# Designing a minibinder against the copper chaperone PCu(A)C

The target is the copper chaperone PCu(A)C from *Actibacterium mucosum*.

Target sequence: MALAGFWALPLWAHDGHAVGTVEVEVMRAQAAGSQVDLILLLSNQGGTPVTLLALSTPGTATQVFGLPVSIPPSGVEVVTAELRFDGAVPGIFAVLLNFGADGVGPVTITPDKARQEIDNE

Starting binder sequence: SSEEFKAFLEEFFKAVDEEDEEAKEIKEAIGSDLEAYVKDPQLIEKFKKLVAKNMMMPEEMADSFIDKLMESYLQ

This is the structural model for those sequences.
Amino acid sequence: MALAGFWALPLWAHDGHAVGTVEVEVMRAQAAGSQVDLILLLSNQGGTPVTLLALSTPGTATQVFGLPVSIPPSGVEVVTAELRFDGAVPGIFAVLLNFGADGVGPVTITPDKARQEIDNE
Amino acid sequence: SSEEFKAFLEEFFKAVDEEDEEAKEIKEAIGSDLEAYVKDPQLIEKFKKLVAKNMMMPEEMADSFIDKLMESYLQ
Repeated sequence: MALAGFWALPLWAHDGHAVGTVEVEVMRAQAAGSQVDLILLLSNQGGTPVTLLALSTPGTATQVFGLPVSIPPSGVEVVTAELRFDGAVPGIFAVLLNFGADGVGPVTITPDKARQEIDNE
Repeated sequence: SSEEFKAFLEEFFKAVDEEDEEAKEIKEAIGSDLEAYVKDPQLIEKFKKLVAKNMMMPEEMADSFIDKLMESYLQ
């Protein structure tokens, strides 16, 4: 079943990223008010362990659960975070994953919004 | 792969504040001729700075991020 042209596949791009040897999948990005709830799946594709030390977006109050987390070679870990913005959640932003000596890199987040925000009609 | 860059452009400019005048200028410039954009270093640099600002990432990261996306388009 080939690509559908112009075309549904680019929409999947919001799911896949890599930081160094770690592939990152955004399992959930849910906006409510000024907060985004994130669940990320981290897959270490490298031959050595990596450790996620921090996850943040500059200018937000970020709470990450279970850090630091070590991911063995070929290992997978799930990371949950809550980001609080000073105002409305942007339609697109980056979270920075800090693996220390293994690097820091961005993951693009396009949060799900508006499903529960119908009350001001 | 060219779809990935175009999809990012669409999502990014959909999310950017419509009252941001710099964003409007860059959106119009890119939208009128994407092929001319990818050959214009000054416009590329302006776009990278806009991305860094609006996605709240360091300019150095935005530089690498956009270069990677454009690589797939330029093939």

All structures here are predictions, and every effect on binding is judged from those models rather than measured.

## Helix 5, helix 1 and the loop after helix 4

In binder helix 5, Met61 rests on target Leu96, Val104, Gly105 and Pro106. Does Met61Ile compromise predicted binding relative to the starting design?

No, it is a predicted improvement, and this variant becomes the current lead. Ile61 touches only target Pro106. Its branched side chain is less flexible than methionine and may cost less to hold in place.

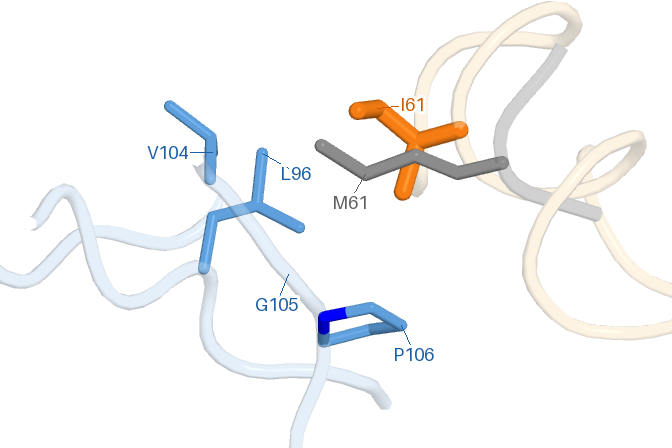
Met61Ile beside target Leu96, Val104, Gly105 and Pro106, with the old side chain gray, the new one orange and target residues blue. Each close-up shows one of several predicted models, with close polar atoms joined by dashes; the description keeps to bonds found in a majority of the models.

In helix 1, Phe8 grazes target Thr108, and Glu11 grazes target Ile92 and Thr110. Does combining Phe8Asn and Glu11Thr favour or disfavour modelled binding?

It strongly disfavours it in the model. The binder shifts, with Asn8 hydrogen-bonding to the backbone of target Leu11 and Trp12, while Thr11 only skims target Thr110. Losing the aromatic ring may unsettle helix 1, though neither mutation is tested alone.

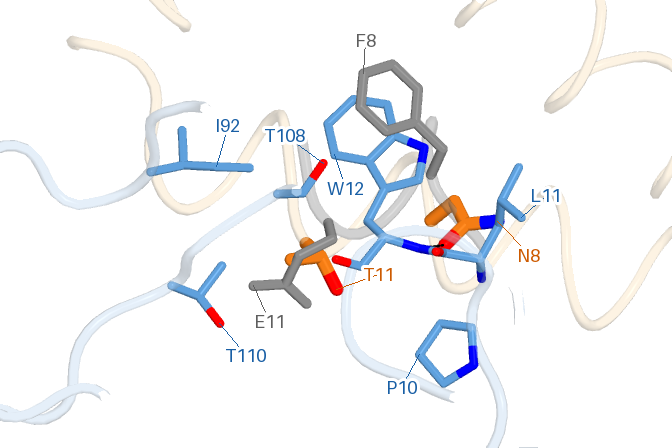
Phe8Asn and Glu11Thr with target Leu11, Trp12, Ile92, Thr108 and Thr110.

Binder Ser1 has no lasting target contact, while Pro58, in the loop after helix 4, lies against target Pro58 and Leu96. Is Ser1Arg with Pro58Met predicted to retain, exceed or fall short of the current lead's binding?

It is predicted to fall far short, and no reliable complex emerges. Proline's ring may both shape the loop and fit this nonpolar patch, although Arg1 could share the blame.

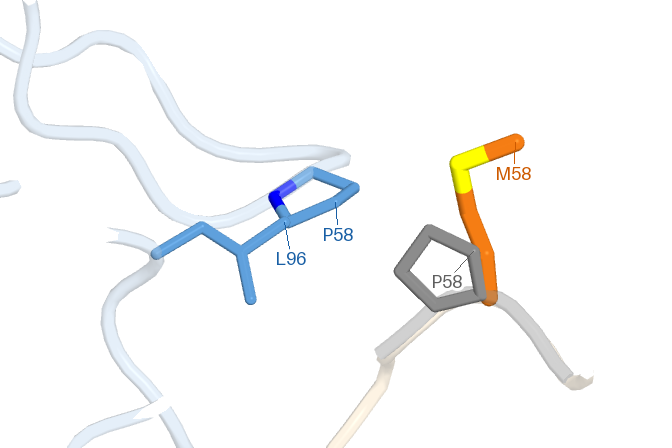
Pro58Met, overlaid on the earlier pose, near target Pro58 and Leu96.

Binder Phe12 sits against target Ile92, a helical turn from Phe8 and its light contact with target Thr108. Do Phe8Glu and Phe12Lys compromise predicted binding?

Yes, the predicted loss is severe, and the binder's placement becomes uncertain. Two charges probably suit this largely nonpolar face poorly.

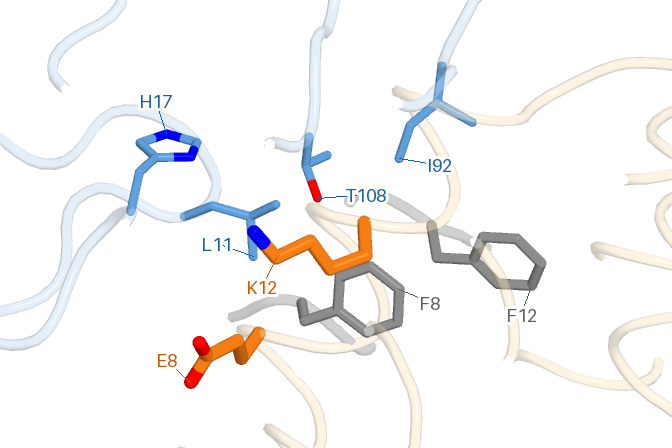
Phe8Glu and Phe12Lys, overlaid on the earlier pose, near target Ile92 and Thr108.

The binder's loop residue Met57 covers target Ala94 and Pro106, while Glu3 stays clear of the target. Does pairing Glu3Tyr with Met57Glu help or hinder modelled binding?

It greatly hinders modelled binding, leaving no trustworthy pose. Burying a carboxylate against alanine and proline is the likelier cause, though Tyr3 is not ruled out.

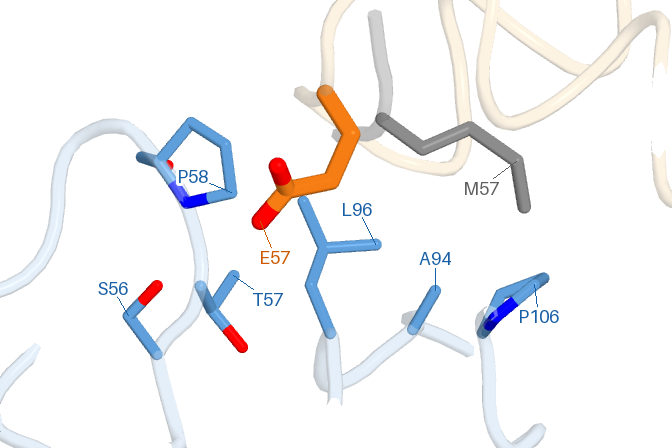
Met57Glu, overlaid on the earlier pose, near target Ala94, Leu96 and Pro106.

## Helices 1 and 4 against the target's strands

Met55, in binder helix 4, nestles among target Ile92, Phe93, Ala94 and Thr108 and forms a backbone-to-backbone hydrogen bond with Ala94. Glu11 brushes target Ile92 and Thr110. Would Glu11Ile with Met55Val match, exceed or fall short of the current lead's predicted binding?

It falls well short in the prediction, and the pose moves. Val55 keeps the hydrogen bond but loses target Thr108, and Ile11 makes only the same faint contacts as glutamate. Valine may be too short here, but the two effects cannot be separated.

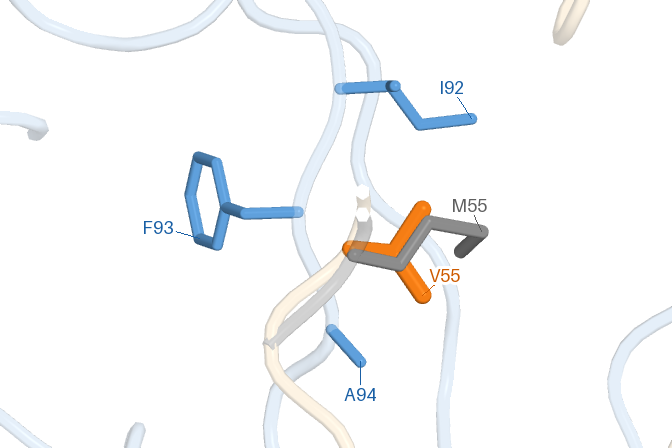
Met55Val near target Ile92, Phe93 and Ala94, with the old binder overlaid on the new pose.

Binder Glu4 lies against target Asp15, a like charge, while Phe8 and Glu11 skim target Thr108, Ile92 and Thr110. Do Glu4Arg, Phe8Leu and Glu11Ile together weaken predicted binding?

Yes, predicted binding drops sharply, with no dependable pose. Arginine could in principle pair with the aspartate, but any benefit is hidden. Both Phe8 replacement and Ile11 appeared in earlier setbacks, so either is a suspect.

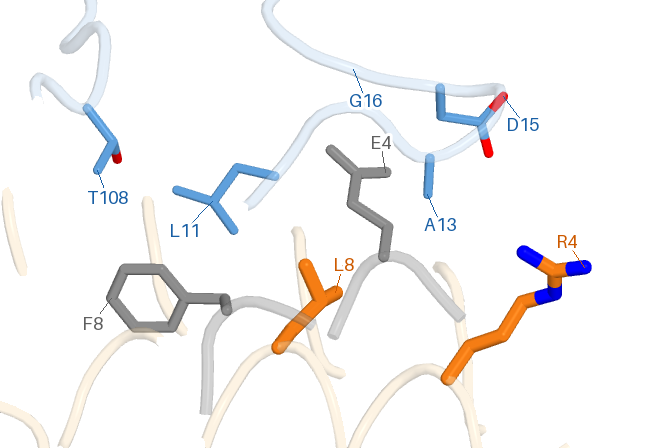
Glu4Arg and Phe8Leu, overlaid on the earlier pose, near target Asp15 and Thr108.

Binder Glu11 only just reaches target Ile92 and Thr110, and the loop residue Glu19 has no stable contact. Does Glu11Arg with Glu19Asn favour or disfavour modelled binding?

It favours modelled binding, and both mutations enter the current lead. Arg11 lies on target Thr108 and hydrogen-bonds to its backbone and to target Thr110, while Asn19 stays clear. Arginine's reach and hydrogen-bond donors plausibly explain the gain, though it is not tested alone.

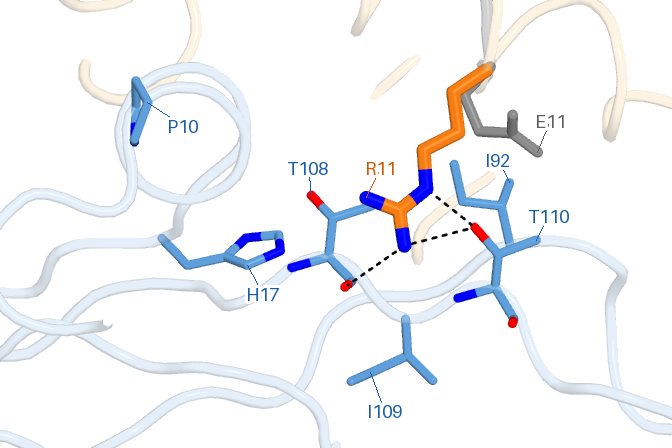
Glu11Arg beside target Ile92, Thr108, Ile109 and Thr110.

## Outlying helices and the loop after helix 4

Neither Ala23 in binder helix 2 nor Tyr37 in helix 3 holds a target contact. Is Ala23Ile with Tyr37Phe expected to retain, exceed or fall short of the current lead's binding?

It is expected to exceed it, and the variant becomes the current lead. Neither new residue engages the target, so contacts do not explain the gain. Better packing within the binder is one possibility.

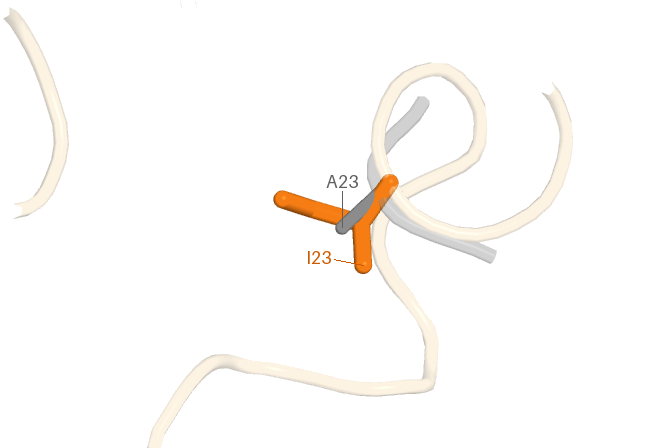
Ala23Ile, with no target residue close enough to draw.

Glu21 in binder helix 2 and Ser64 in helix 5 also lack steady target contacts. Do Glu21Pro and Ser64Ala compromise predicted binding?

No, the prediction is about level, and the current lead stays. Both positions remain off the interface, and the proline is perhaps tolerated because it comes early in its helix.

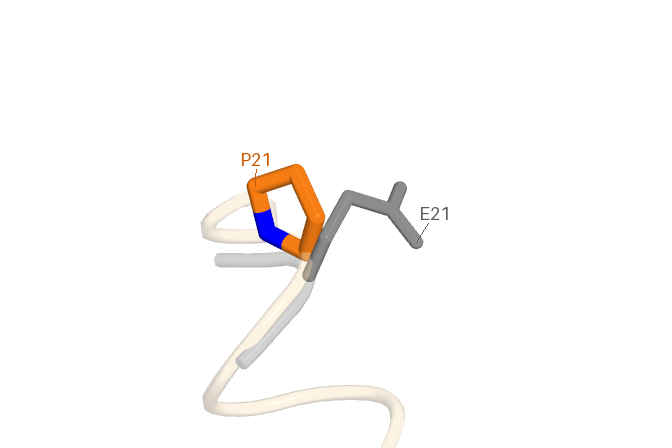
Glu21Pro, with no target residue near enough to show.

The binder's loop residue Met56 leans on target Thr57, Gly59 and Phe85, while Glu21 and Ile30 in helix 2 do not engage the target. Do Glu21Pro, Ile30Val and Met56Leu favour or disfavour modelled binding?

They do neither in the model and are not kept. Pro21 and Val30 stay clear of the target. Leu56 loses target Gly59 but holds Thr57 and Phe85, suggesting that a similar hydrophobic side chain suffices.

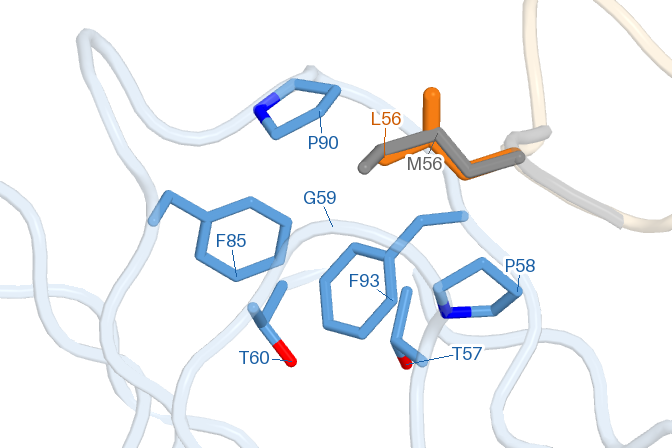
Met56Leu beside target Thr57, Gly59 and Phe85.

## Around target Ile92, Ala94 and Phe85

Binder Met55 occupies the site formed by target Ile92, Phe93, Ala94 and Thr108, and binder Pro58 meets target Leu96. Does Met55Trp with Pro58Val retain, exceed or fall short of the current lead's predicted binding?

Its predicted binding falls far short, with no convincing pose. Tryptophan may be too bulky, or the loop may need its proline.

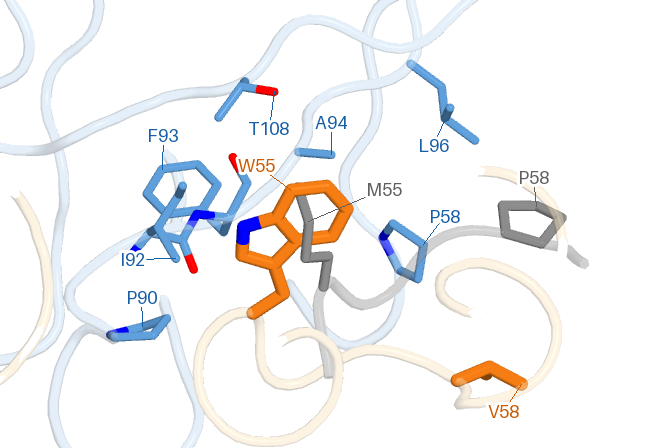
Met55Trp and Pro58Val among target Ile92, Phe93, Ala94, Leu96 and Thr108.

Starting from the same Met55 contacts, does Met55Leu alone compromise predicted binding?

No, it roughly matches the current lead in the prediction and is not adopted. Leu55 keeps target Ile92, Phe93 and Thr108 and the backbone bond to Ala94, though it no longer packs against that alanine. Binder Arg11 and Phe65 gain contacts with target Thr108. The site seems to accept a medium-sized hydrophobic residue.

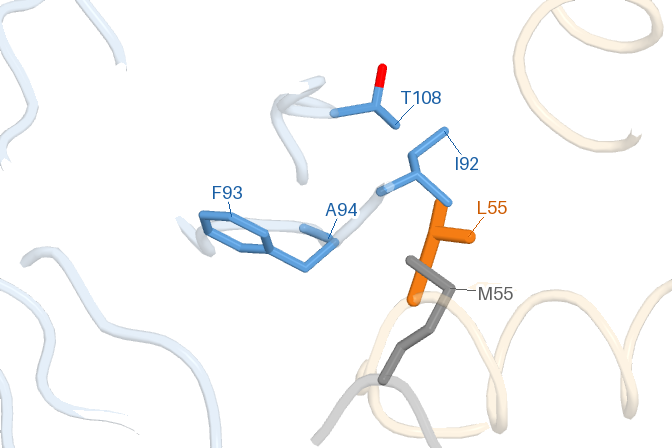
Met55Leu among target Ile92, Phe93, Ala94 and Thr108.

Binder Phe8 lightly touches target Thr108, and Phe12 rests on target Ile92. Do Phe8Gln and Phe12Ile help or hinder modelled binding?

They hinder modelled binding badly, and the complex cannot be placed with confidence. Every variant lacking Phe8 has fared poorly, so its ring may support the binder's fold, though it is never changed alone.

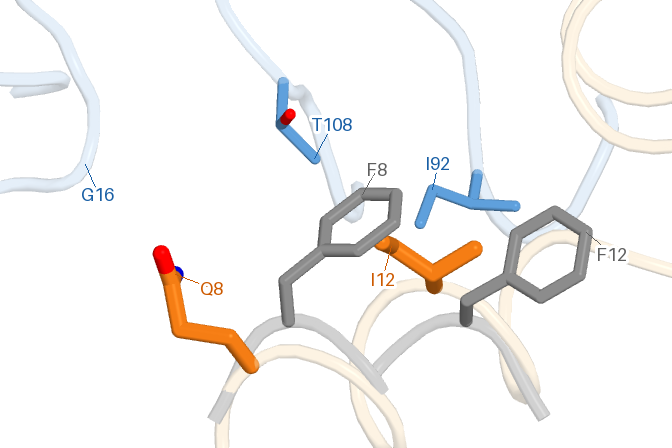
Phe8Gln and Phe12Ile, overlaid on the earlier pose, near target Ile92 and Thr108.

Ala7 in binder helix 1, and Glu59 and Ser72 in helix 5, make no sustained target contact. Are Ala7Asn, Glu59Pro and Ser72Ala together predicted to retain, exceed or fall short of the current lead's binding?

They are predicted to exceed it, and all three join the current lead. None gains a contact that explains this. Proline at the start of helix 5 might steady the neighbouring loop, but no single mutation can be credited.

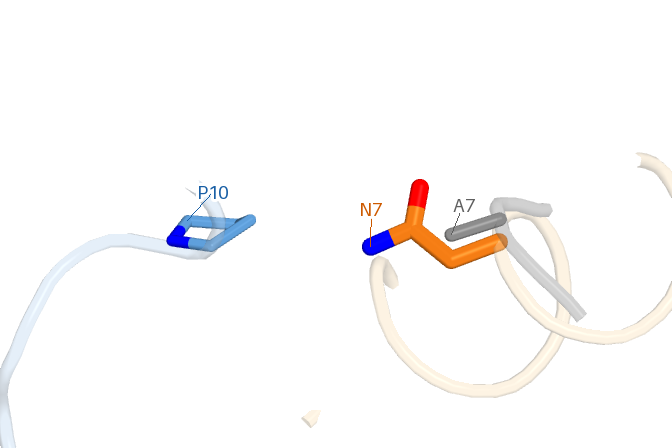
Ala7Asn near target Pro10.

Binder Met56 lies on target Thr57, Gly59 and Phe85, and Ile61 on target Pro106. Do Met56Val and Ile61Phe compromise predicted binding?

Yes, the predicted loss is large. Val56 touches only target Pro58, while Phe61 spreads across target Leu96, Val104 and Pro106. Binder Phe8 and Arg11 lose their hold on target Thr108. Valine may be too short to reach the phenylalanine, or the new ring may nudge helix 1 away.

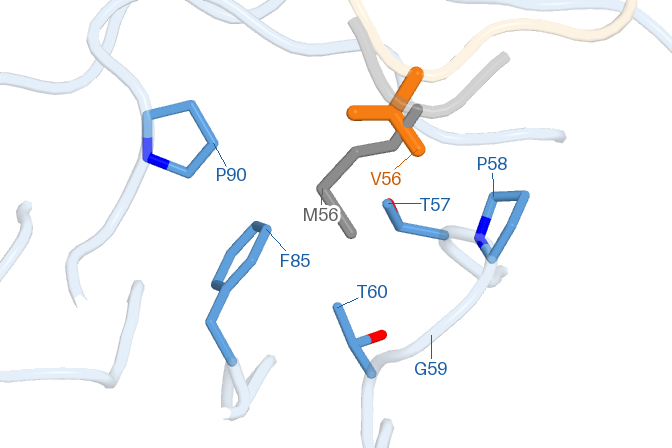
Met56Val near target Thr57, Pro58, Gly59 and Phe85.

With Met56 again on target Thr57, Gly59 and Phe85, does Met56Leu alone favour or disfavour modelled binding?

It does neither in the model, so methionine stays. Leu56 keeps target Thr57 and Phe85, while binder Phe8 slips off target Thr108. Leucine apparently reaches far enough to do methionine's job.

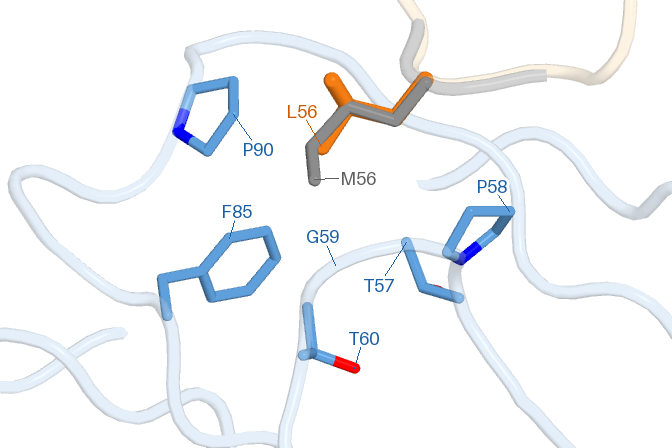
Met56Leu alongside target Thr57, Gly59 and Phe85.

## The whole interface

The best design carries Ala7Asn, Glu11Arg, Glu19Asn, Ala23Ile, Tyr37Phe, Glu59Pro, Met61Ile and Ser72Ala. It is predicted to bind far better than the starting design, with a confidently modelled interface.

Its sequence is: SSEEFKNFLERFFKAVDENDEEIKEIKEAIGSDLEAFVKDPQLIEKFKKLVAKNMMMPPEIADSFIDKLMEAYLQ

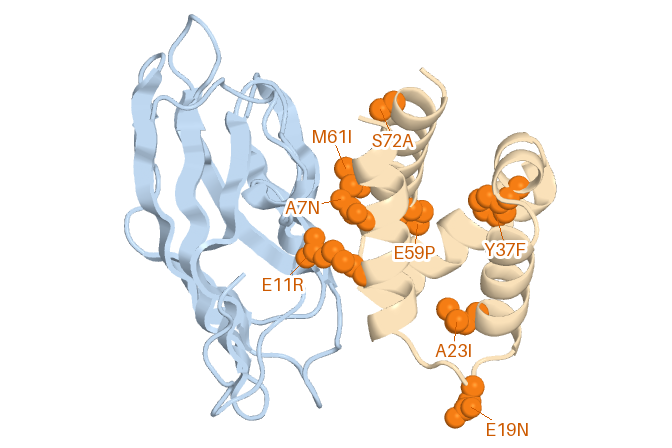
The final complex, with the target pale blue, the binder pale orange and side chains that differ from the start as orange spheres.

The predictions favour a mostly hydrophobic binder surface laid across the target's strands. Position 55 suits methionine or leucine, set against target Ile92, Phe93 and Thr108 with a backbone bond to Ala94. Position 56 accepts the same two residues against target Thr57 and Phe85. Binder Met57, Pro58, Ile61 and Phe65 cover the patch around target Ala94, Leu96 and Pro106, with isoleucine preferred to methionine at 61.

On helix 1, the models favour keeping Phe8 on target Thr108, and Phe12 and Ala15 on target Ile92. A long hydrogen-bond donor, Arg11, suits target Thr108 and Thr110. Changes away from the interface can also help.

The predictions discourage replacing Phe8, Phe12 or Pro58 in the binder, placing a charge at 57, or using valine at 55 or 56, tryptophan at 55 or phenylalanine at 61. Each of these warnings comes from combined mutations, so the individual blame remains uncertain.